Researcher: The target is a Mog1p/PsbP-like protein from Suillineae: MSSRYAPMNLFGDKGMKALLPVNLINVADMQEIPNSQEIFVYRDSGANIIIDILQRVDMEDPEAAGKFHLDAIAEDNDAIEHHSVLIQRPTANELFPIVLDGRQTLKKAGSIHHLRTLFALFRIKEKNHDVVVSFNMPIDTGNGPGKDGAITAEQEQAIEPDFYRVVDSLRIVDYNLFAV

The starting design is a 93-residue minibinder: MSEEEKRLLKKLFELLEEYAEENGVDIADLTRDEVLQLVVDAKNGGKGVARKYYEDAKDIPPEDVEEVAKIAFRVIVAIAYSYNLREFKKKKR

Folding the sequences together gives this model.
């Protein structure tokens, strides 16, 4: 019986590890991506996973730091509207990530897109970096759910557990990943 | 994904980048239909930039064309939602 998840090396062989869904396409296999990113797309839906290594934002409150990063991402996407709410949950990860449930309204290719982003912030204080995990779920891209790249409600429900599996399993193998 | 599929998708993505550059558009703004048409044009030896990719695309089974185009489009969507990736791709031009 195949597992839905498998261990994946992130940021090289010794950077990070997490359990990721097995049906992902690694964008780096098709094109160059920044050294600070890992990017995966689902083969069977319009959802994607982006993992970013970022400079630590100068905010001690993890919720404030997370919202700063997510708001910056939404603003960089020229979002018409965006907001997020903290998800309170028991942590299984020794890095104590916080989780935000974010929504963005975007204009892309002449259409209004409604994007849901499940977002986790891992604060790496000793190395002055923040690691963020984003699961982007296009809920509607102009023609309703399940059309033109938007995911269905069934797909959204299936992807949510994938996000928490990644968040709960993510660990840093070698902290020198964050060296200058 | 097979090594052959990876190689094909890499070449098709080069086509999308070249098309976007030639037409002065952001690759993240390509539509699903534009991506599909470019794959079809490459497979059939069409004119313009797609013709350069005929040797890479000619052997795509007709029944697989929509799936291949769909995968390429999903990468476009990931670019559209990642400012850092979009800016990285622009600097390559």
């Amino acid at each position: 019986m195949s597992s839905r998840y498998a261990p994946m090396n992130l940021f090289g062989d010794k950077g990070m590890k997490a359990l990721l869904p097995v049906n992902l396409i690694n964008v780096a296999d098709m094109q160059e991506i920044p050294n600070s990113q890992e990017i995966f797309v689902y083969r069977d839906s319009g959802a994607n996973i982006i993992i970013d290594i970022l400079q630590r934002v100068d905010m001690e409150d993890p919720e404030a730091a997370g919202k700063f990063h997510l708001d910056a991402i939404a603003e960089d996407n020229d979002a018409i509207e965006h907001h997020s709410v903290l998800i309170q949950r028991p942590t299984a990860n020794e890095l104590f990530p916080i989780v935000l449930d974010g929504r963005q309204t975007l204009k892309k290719a002449g259409s209004i897109h409604h994007l849901r982003t499940l977002f986790a912030l891992f604060r790496i204080k000793e190395k002055n970096h923040d690691v963020v995990v984003s699961f982007n779920m296009p809920i509607d891209t102009g023609n309703g759910p399940g059309k033109d790249g938007a995911i269905t409600a069934e797909q959204e429900q299936a992807i949510e557990p994938d996000f928490y599996r990644v968040v709960d399993s993510l660990r840093i193998v070698d902290y020198n990943l964050f060296a200058v | 994904m097979s090594e052959e599929e990876k190689r094909l998708l890499k070449k098709l993505f080069e086509l999308l980048e070249e098309y976007a550059e030639e037409n002065g558009v952001d690759i993240a703004d390509l539509t699903r239909d534009e991506v599909l048409q470019l794959v079809v044009d490459a497979k059939n030896g069409g004119k313009g930039v797609a013709r350069k990719y005929y040797e890479d695309a000619k052997d795509i089974p007709p029944e697989d064309v929509e799936e291949v185009a769909k995968i390429a489009f999903r990468v476009i969507v990931a670019i559209a939602y990642s400012y850092n990736l979009r800016e990285f791709k622009k600097k390559k031009r």

Where do they meet?

Modeller: The binder's first, fourth and fifth helices cover target strands bearing Ile39, Val41 and Asn48, along with neighbouring loops and helical residues such as Met30 and Asp76. All structures and binding outcomes here are predictions, unsupported by experiment.

Researcher: Take tyrosine in place of Leu9, which touches target Met30, and methionine in place of Ser82, which hydrogen-bonds to target Gln37. Is the pair expected to enhance or reduce affinity?

Modeller: It is expected to do neither, so the starting design remains the parent, the best so far. Tyr9 still touches target Met30, Met82 trades the hydrogen bond for contact with target Ile50, and two salt bridges to target Arg43 disappear. Gains and losses may cancel.

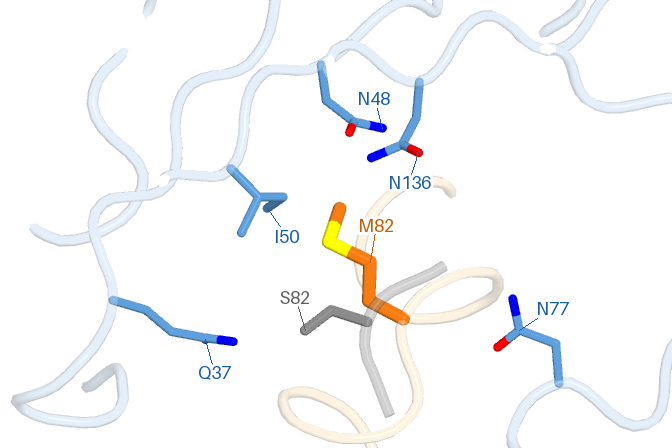
Methionine (orange) in place of Ser82 (gray), with target residues including Gln37 and Ile50 in blue. Throughout, dashed lines are the polar contacts of just the one model drawn; the description keeps to bonds found in a majority of the models.

Researcher: Binder Val75 touches target Val27 and Met30, while binder Tyr81 sits among target Leu106, Leu115, Asn136 and Pro138 and hydrogen-bonds to His113. Is histidine in place of Val75, with tryptophan in place of Tyr81, a downgrade?

Modeller: Yes, a large predicted downgrade. His75 keeps valine's neighbours, but Trp81 loses target Leu106 and His113. Either that loss or a polar ring against hydrophobic side chains could be responsible.

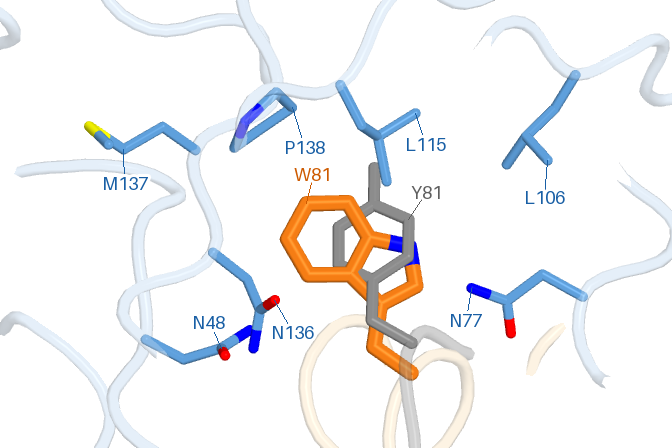
Tryptophan in place of Tyr81, with target Leu106, Leu115, Asn136 and Pro138.

Researcher: True or false: proline in place of Tyr83, which rests against target Asp76, strengthens binding.

Modeller: True, predicted binding improves, and this variant becomes the parent. Pro83 touches target Ile73 as well as Asp76, and binder Asn84 gains a hydrogen bond to target Asp52. Proline often suits the start of a helix and may steady the fifth here.

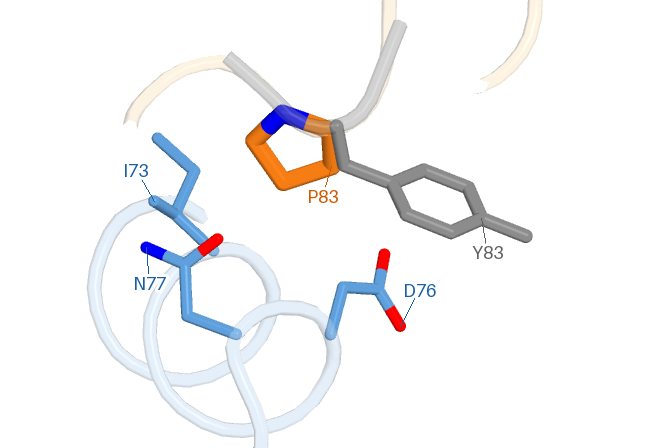
Proline in place of Tyr83, with target Ile73, Asp76 and Asn77.

Researcher: Would arginine in place of Phe73, a fourth-helix residue without steady target contact, raise or lower affinity?

Modeller: It is expected to lower it. Arg73 only grazes target Asp148 and Gly149, forming no salt bridge. That may be too little to repay the loss of a hydrophobic ring.

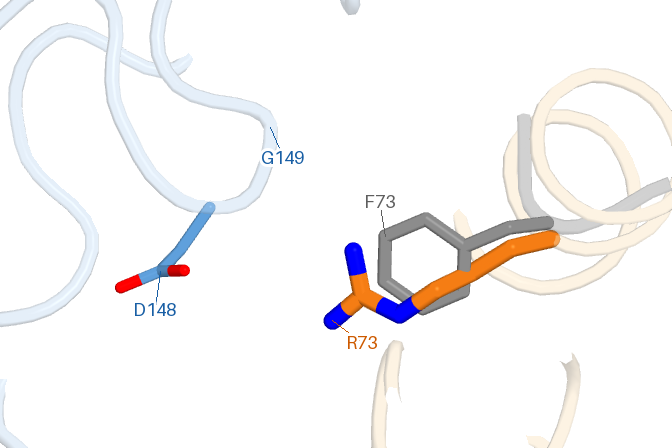
Arginine in place of Phe73, with target Asp148 and Gly149.

Researcher: Should threonine in place of Asn84, the hydrogen-bond partner of target Asp52, be considered a downgrade?

Modeller: No, essentially a lateral move in the predictions, and the parent stays. Thr84 loses that bond but meets target Pro34 and Gln37, which may compensate.

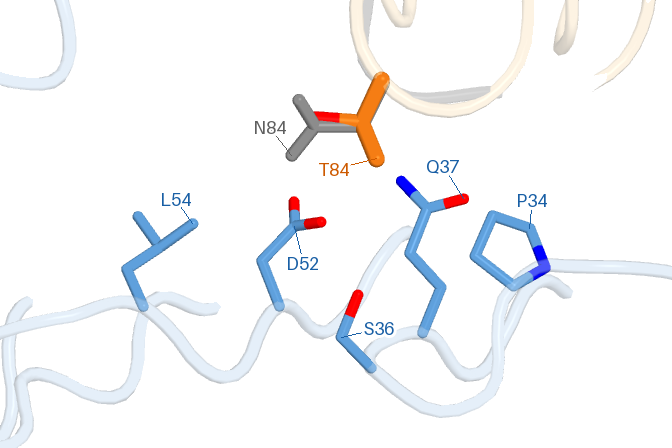
Threonine in place of Asn84, with target Pro34, Gln37 and Asp52.

Researcher: Binder Arg32, in the second helix, brushes target Asp148 and Gly149, while binder Ile76 has no lasting target contact. True or false: tyrosine in place of Arg32, with valine in place of Ile76, strengthens binding.

Modeller: True, modelled binding improves, and both mutations carry forward. Tyr32 only skims target Asp148, and Val76 still lacks a target partner. Elsewhere, binder Phe73 settles against target Asp148, and the backbone of binder Ala28 hydrogen-bonds to target Lys108, whose positive charge is no longer close to binder Arg86. The benefit may be indirect, and neither mutation can be credited alone.

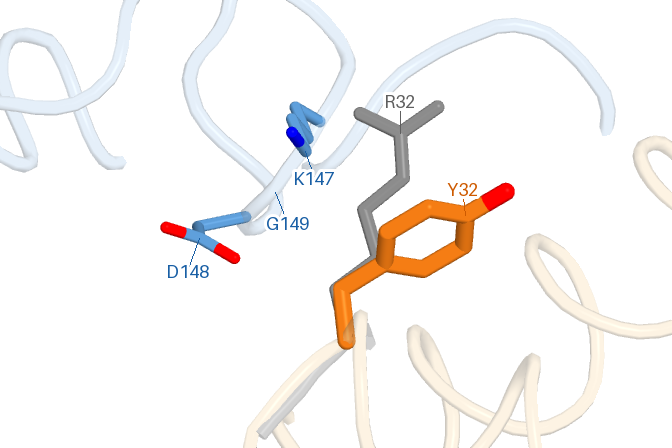
Tyrosine in place of Arg32, with target Lys147, Asp148 and Gly149.

Researcher: Binder Ala78, in the fourth helix, lies against target Asn48. Is leucine in place of Ala78 expected to enhance or reduce affinity?

Modeller: It is expected to reduce it. Leu78 additionally reaches target Val27, Ile39 and Ile50, but binder Arg74 loses target Val41 and binder Tyr81 loses target Asn136. The extra bulk probably disturbs how the helix sits.

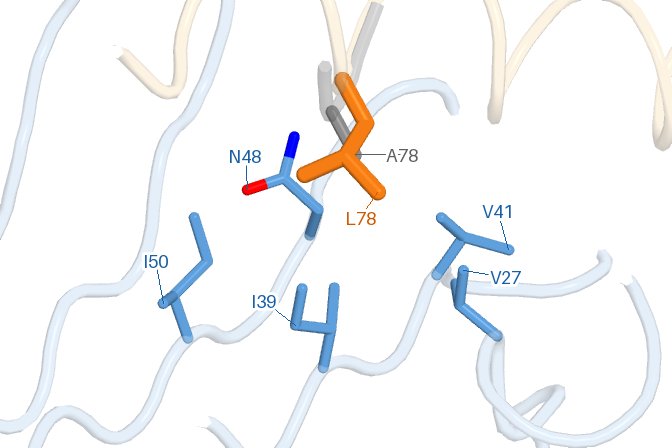
Leucine in place of Ala78, with target Val27, Ile39, Asn48 and Ile50.

Researcher: Is asparagine in place of Ser82, the loop residue bonded to target Gln37, a step down from the parent?

Modeller: No, a predicted step sideways, so serine stays. Asn82 keeps the hydrogen bond and adds target Ile50, while binder Lys89 loses its packing against target Gln31. Another small polar residue apparently serves equally well.

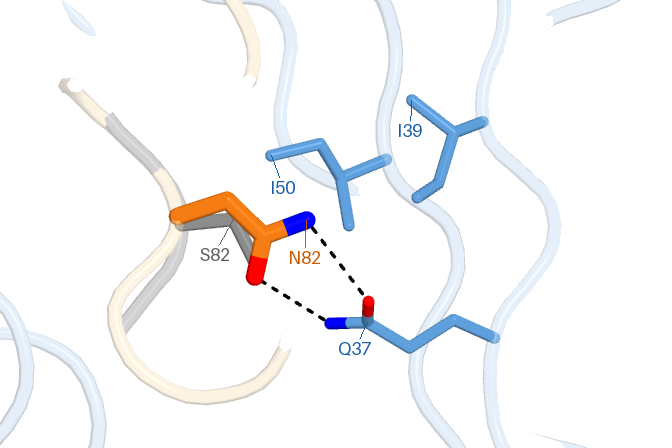
Asparagine in place of Ser82, with target Gln37, Ile39 and Ile50.

Researcher: True or false: tyrosine in place of Ala78, beside target Asn48, strengthens binding.

Modeller: False; predicted binding gets much weaker. Tyr78 spreads across target Ile39, Val41, Asn48 and Ile50, and surrounding contacts shift, with binder Arg74 losing target Gly46 and binder Val75 losing target Val41. The ring likely needs more room than this spot offers, so touching more residues does not mean fitting better.

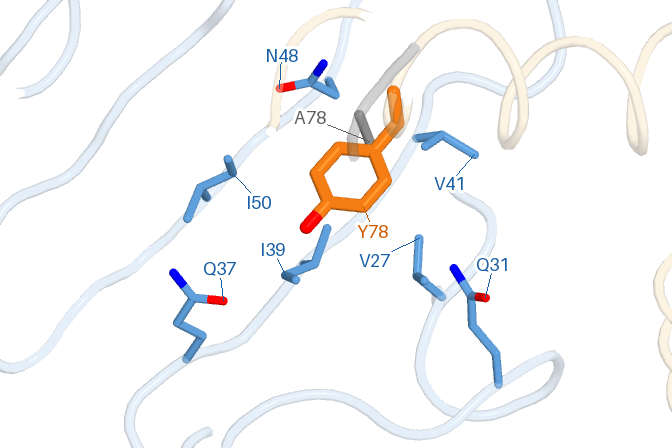
Tyrosine in place of Ala78, with target Ile39, Val41, Asn48 and Ile50.

Researcher: Consider leucine in place of Ala28, whose backbone bonds to target Lys108, with alanine in place of Ser82, the partner of target Gln37. Should affinity rise or fall?

Modeller: It is expected to fall sharply. Leu28 keeps the backbone bond, while Ala82 exchanges its hydrogen bond for contact with target Ile50. Packing against target Val41 and Pro138 is also lost. The Met82 variant lacks the same bond without an overall penalty, so leucine's bulk may contribute, but the two mutations cannot be separated.

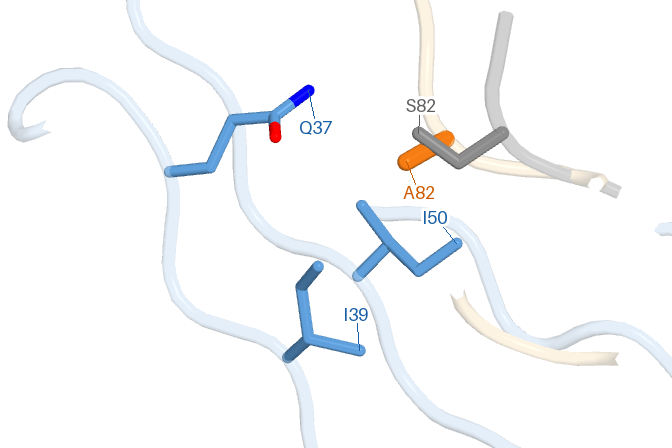
Alanine in place of Ser82, with target Gln37, Ile39 and Ile50.

Researcher: Now pair asparagine in place of Ser82, next to target Gln37, with tyrosine in place of Phe88, which covers target Glu32, Ile33 and Pro34. Is that a downgrade?

Modeller: No, it is computed to be about level, and the parent is unchanged. Asn82 again bonds to target Gln37 and touches Ile50, while Tyr88 covers the same target loop. Either aromatic ring seems adequate.

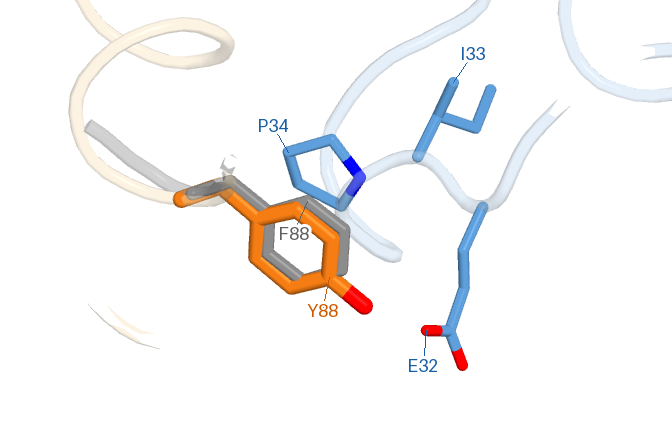
Tyrosine in place of Phe88, with target Glu32, Ile33 and Pro34.

Researcher: True or false: aspartate in place of Ala78, facing target Asn48, strengthens binding.

Modeller: False; modelled binding is far weaker. Asp78 hydrogen-bonds to target Asn48 and touches Ile39, but binder Phe73, Val75 and Tyr81 each lose packing. Fitting a larger, charged group beside a hydrophobic side chain probably costs more than the bond returns.

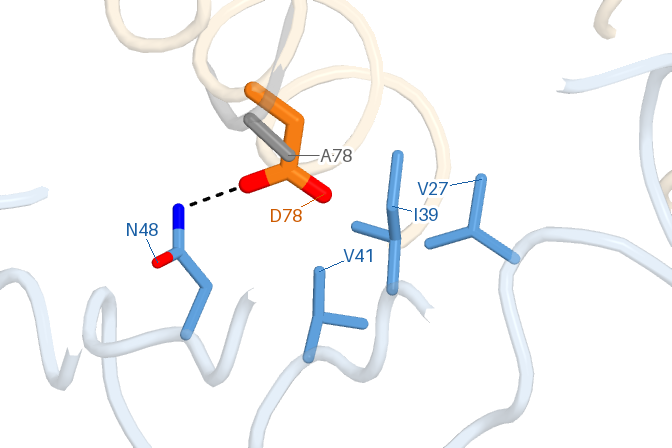
Aspartate in place of Ala78, with target Ile39 and Asn48.

Researcher: In this parent, binder Val75 contacts target Val27, Met30 and Val41. Would threonine in place of Val75 enhance or reduce affinity?

Modeller: Neither is expected, so valine stays. Thr75 retains only target Met30. Its valine-like shape may help, but the thinner contacts do not explain the tie.

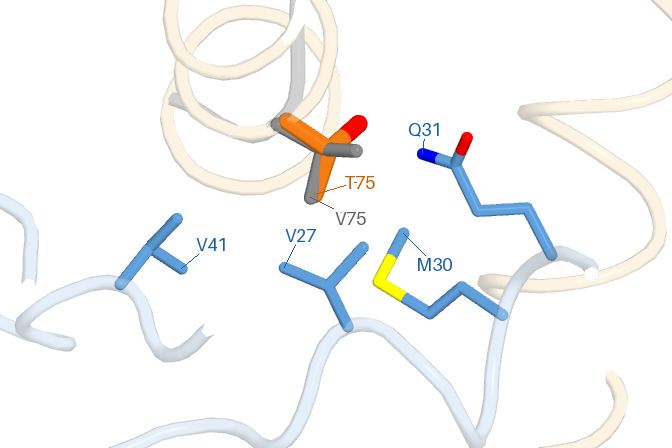
Threonine in place of Val75, with target Val27, Met30 and Val41.

Researcher: Does glutamate in place of Tyr32, which lightly touches target Asp148, count as a downgrade?

Modeller: No, the prediction is essentially level, and tyrosine is kept. Glu32 contacts target Asp148 and forms backbone-mediated hydrogen bonds with it, but repulsion between their negative charges may offset the gain.

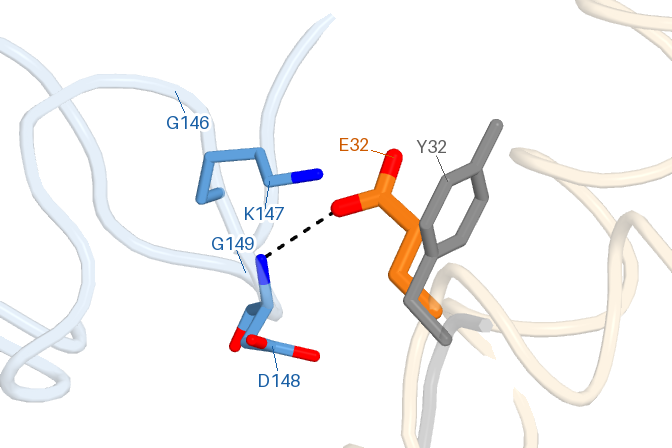
Glutamate in place of Tyr32, with target Lys147, Asp148 and Gly149.

Researcher: True or false: methionine in place of Phe13, which meets target Met30 and Gln31 from the first helix, strengthens binding.

Modeller: True, computed binding improves, and the mutation is kept. Met13 touches only target Met30, which binder Ile71 now reaches too, although a few contacts elsewhere disappear. A flexible side chain may let the two helices fit more closely around that residue.

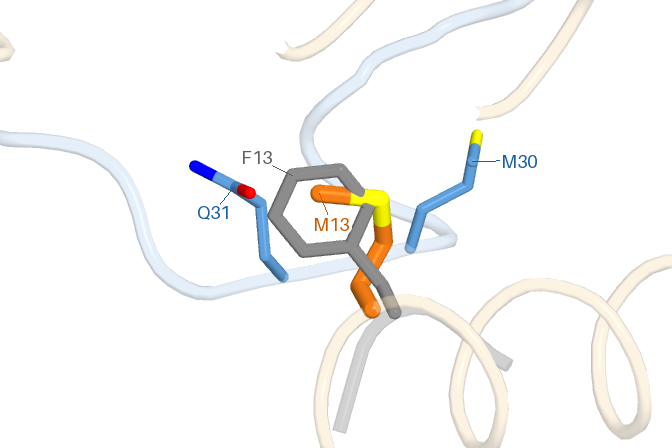
Methionine in place of Phe13, with target Met30 and Gln31.

Researcher: Which design ranks best overall?

Modeller: The one combining Met13, Tyr32, Val76 and Pro83. Its interface is confidently predicted, and it ranks far above the start: MSEEEKRLLKKLMELLEEYAEENGVDIADLTYDEVLQLVVDAKNGGKGVARKYYEDAKDIPPEDVEEVAKIAFRVVVAIAYSPNLREFKKKKR

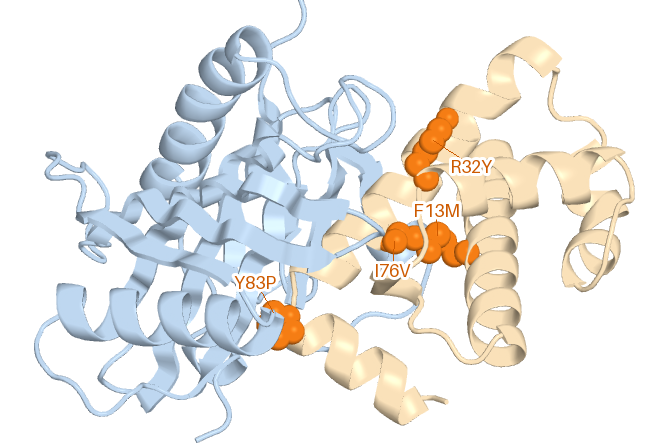
The final complex, with the target pale blue, the binder pale orange and side chains that differ from the start as orange spheres.

Researcher: What does this target want from a binder?

Modeller: The predictions favor hydrophobic side chains around target Met30, supplied by binder Leu9, Met13, Ile71 and Val75, though threonine is tolerated at 75. They favor little bulk at binder position 78, proline at 83, serine or asparagine at 82, and an aromatic ring at 88. Binder Tyr32 and Val76 are supported only as a pair.

The best model also has binder Tyr81 against target Leu106, Leu115 and His113, binder Leu85 against target Ile33 and Ile39, and binder Arg74 bonded to the target backbone. Binder Glu5 and Glu67 form salt bridges with target Arg43.

Above all, the predictions argue against bulk or negative charge at binder position 78. They also disfavor Arg73 in the binder, His75 combined with Trp81, and Leu28 combined with Ala82.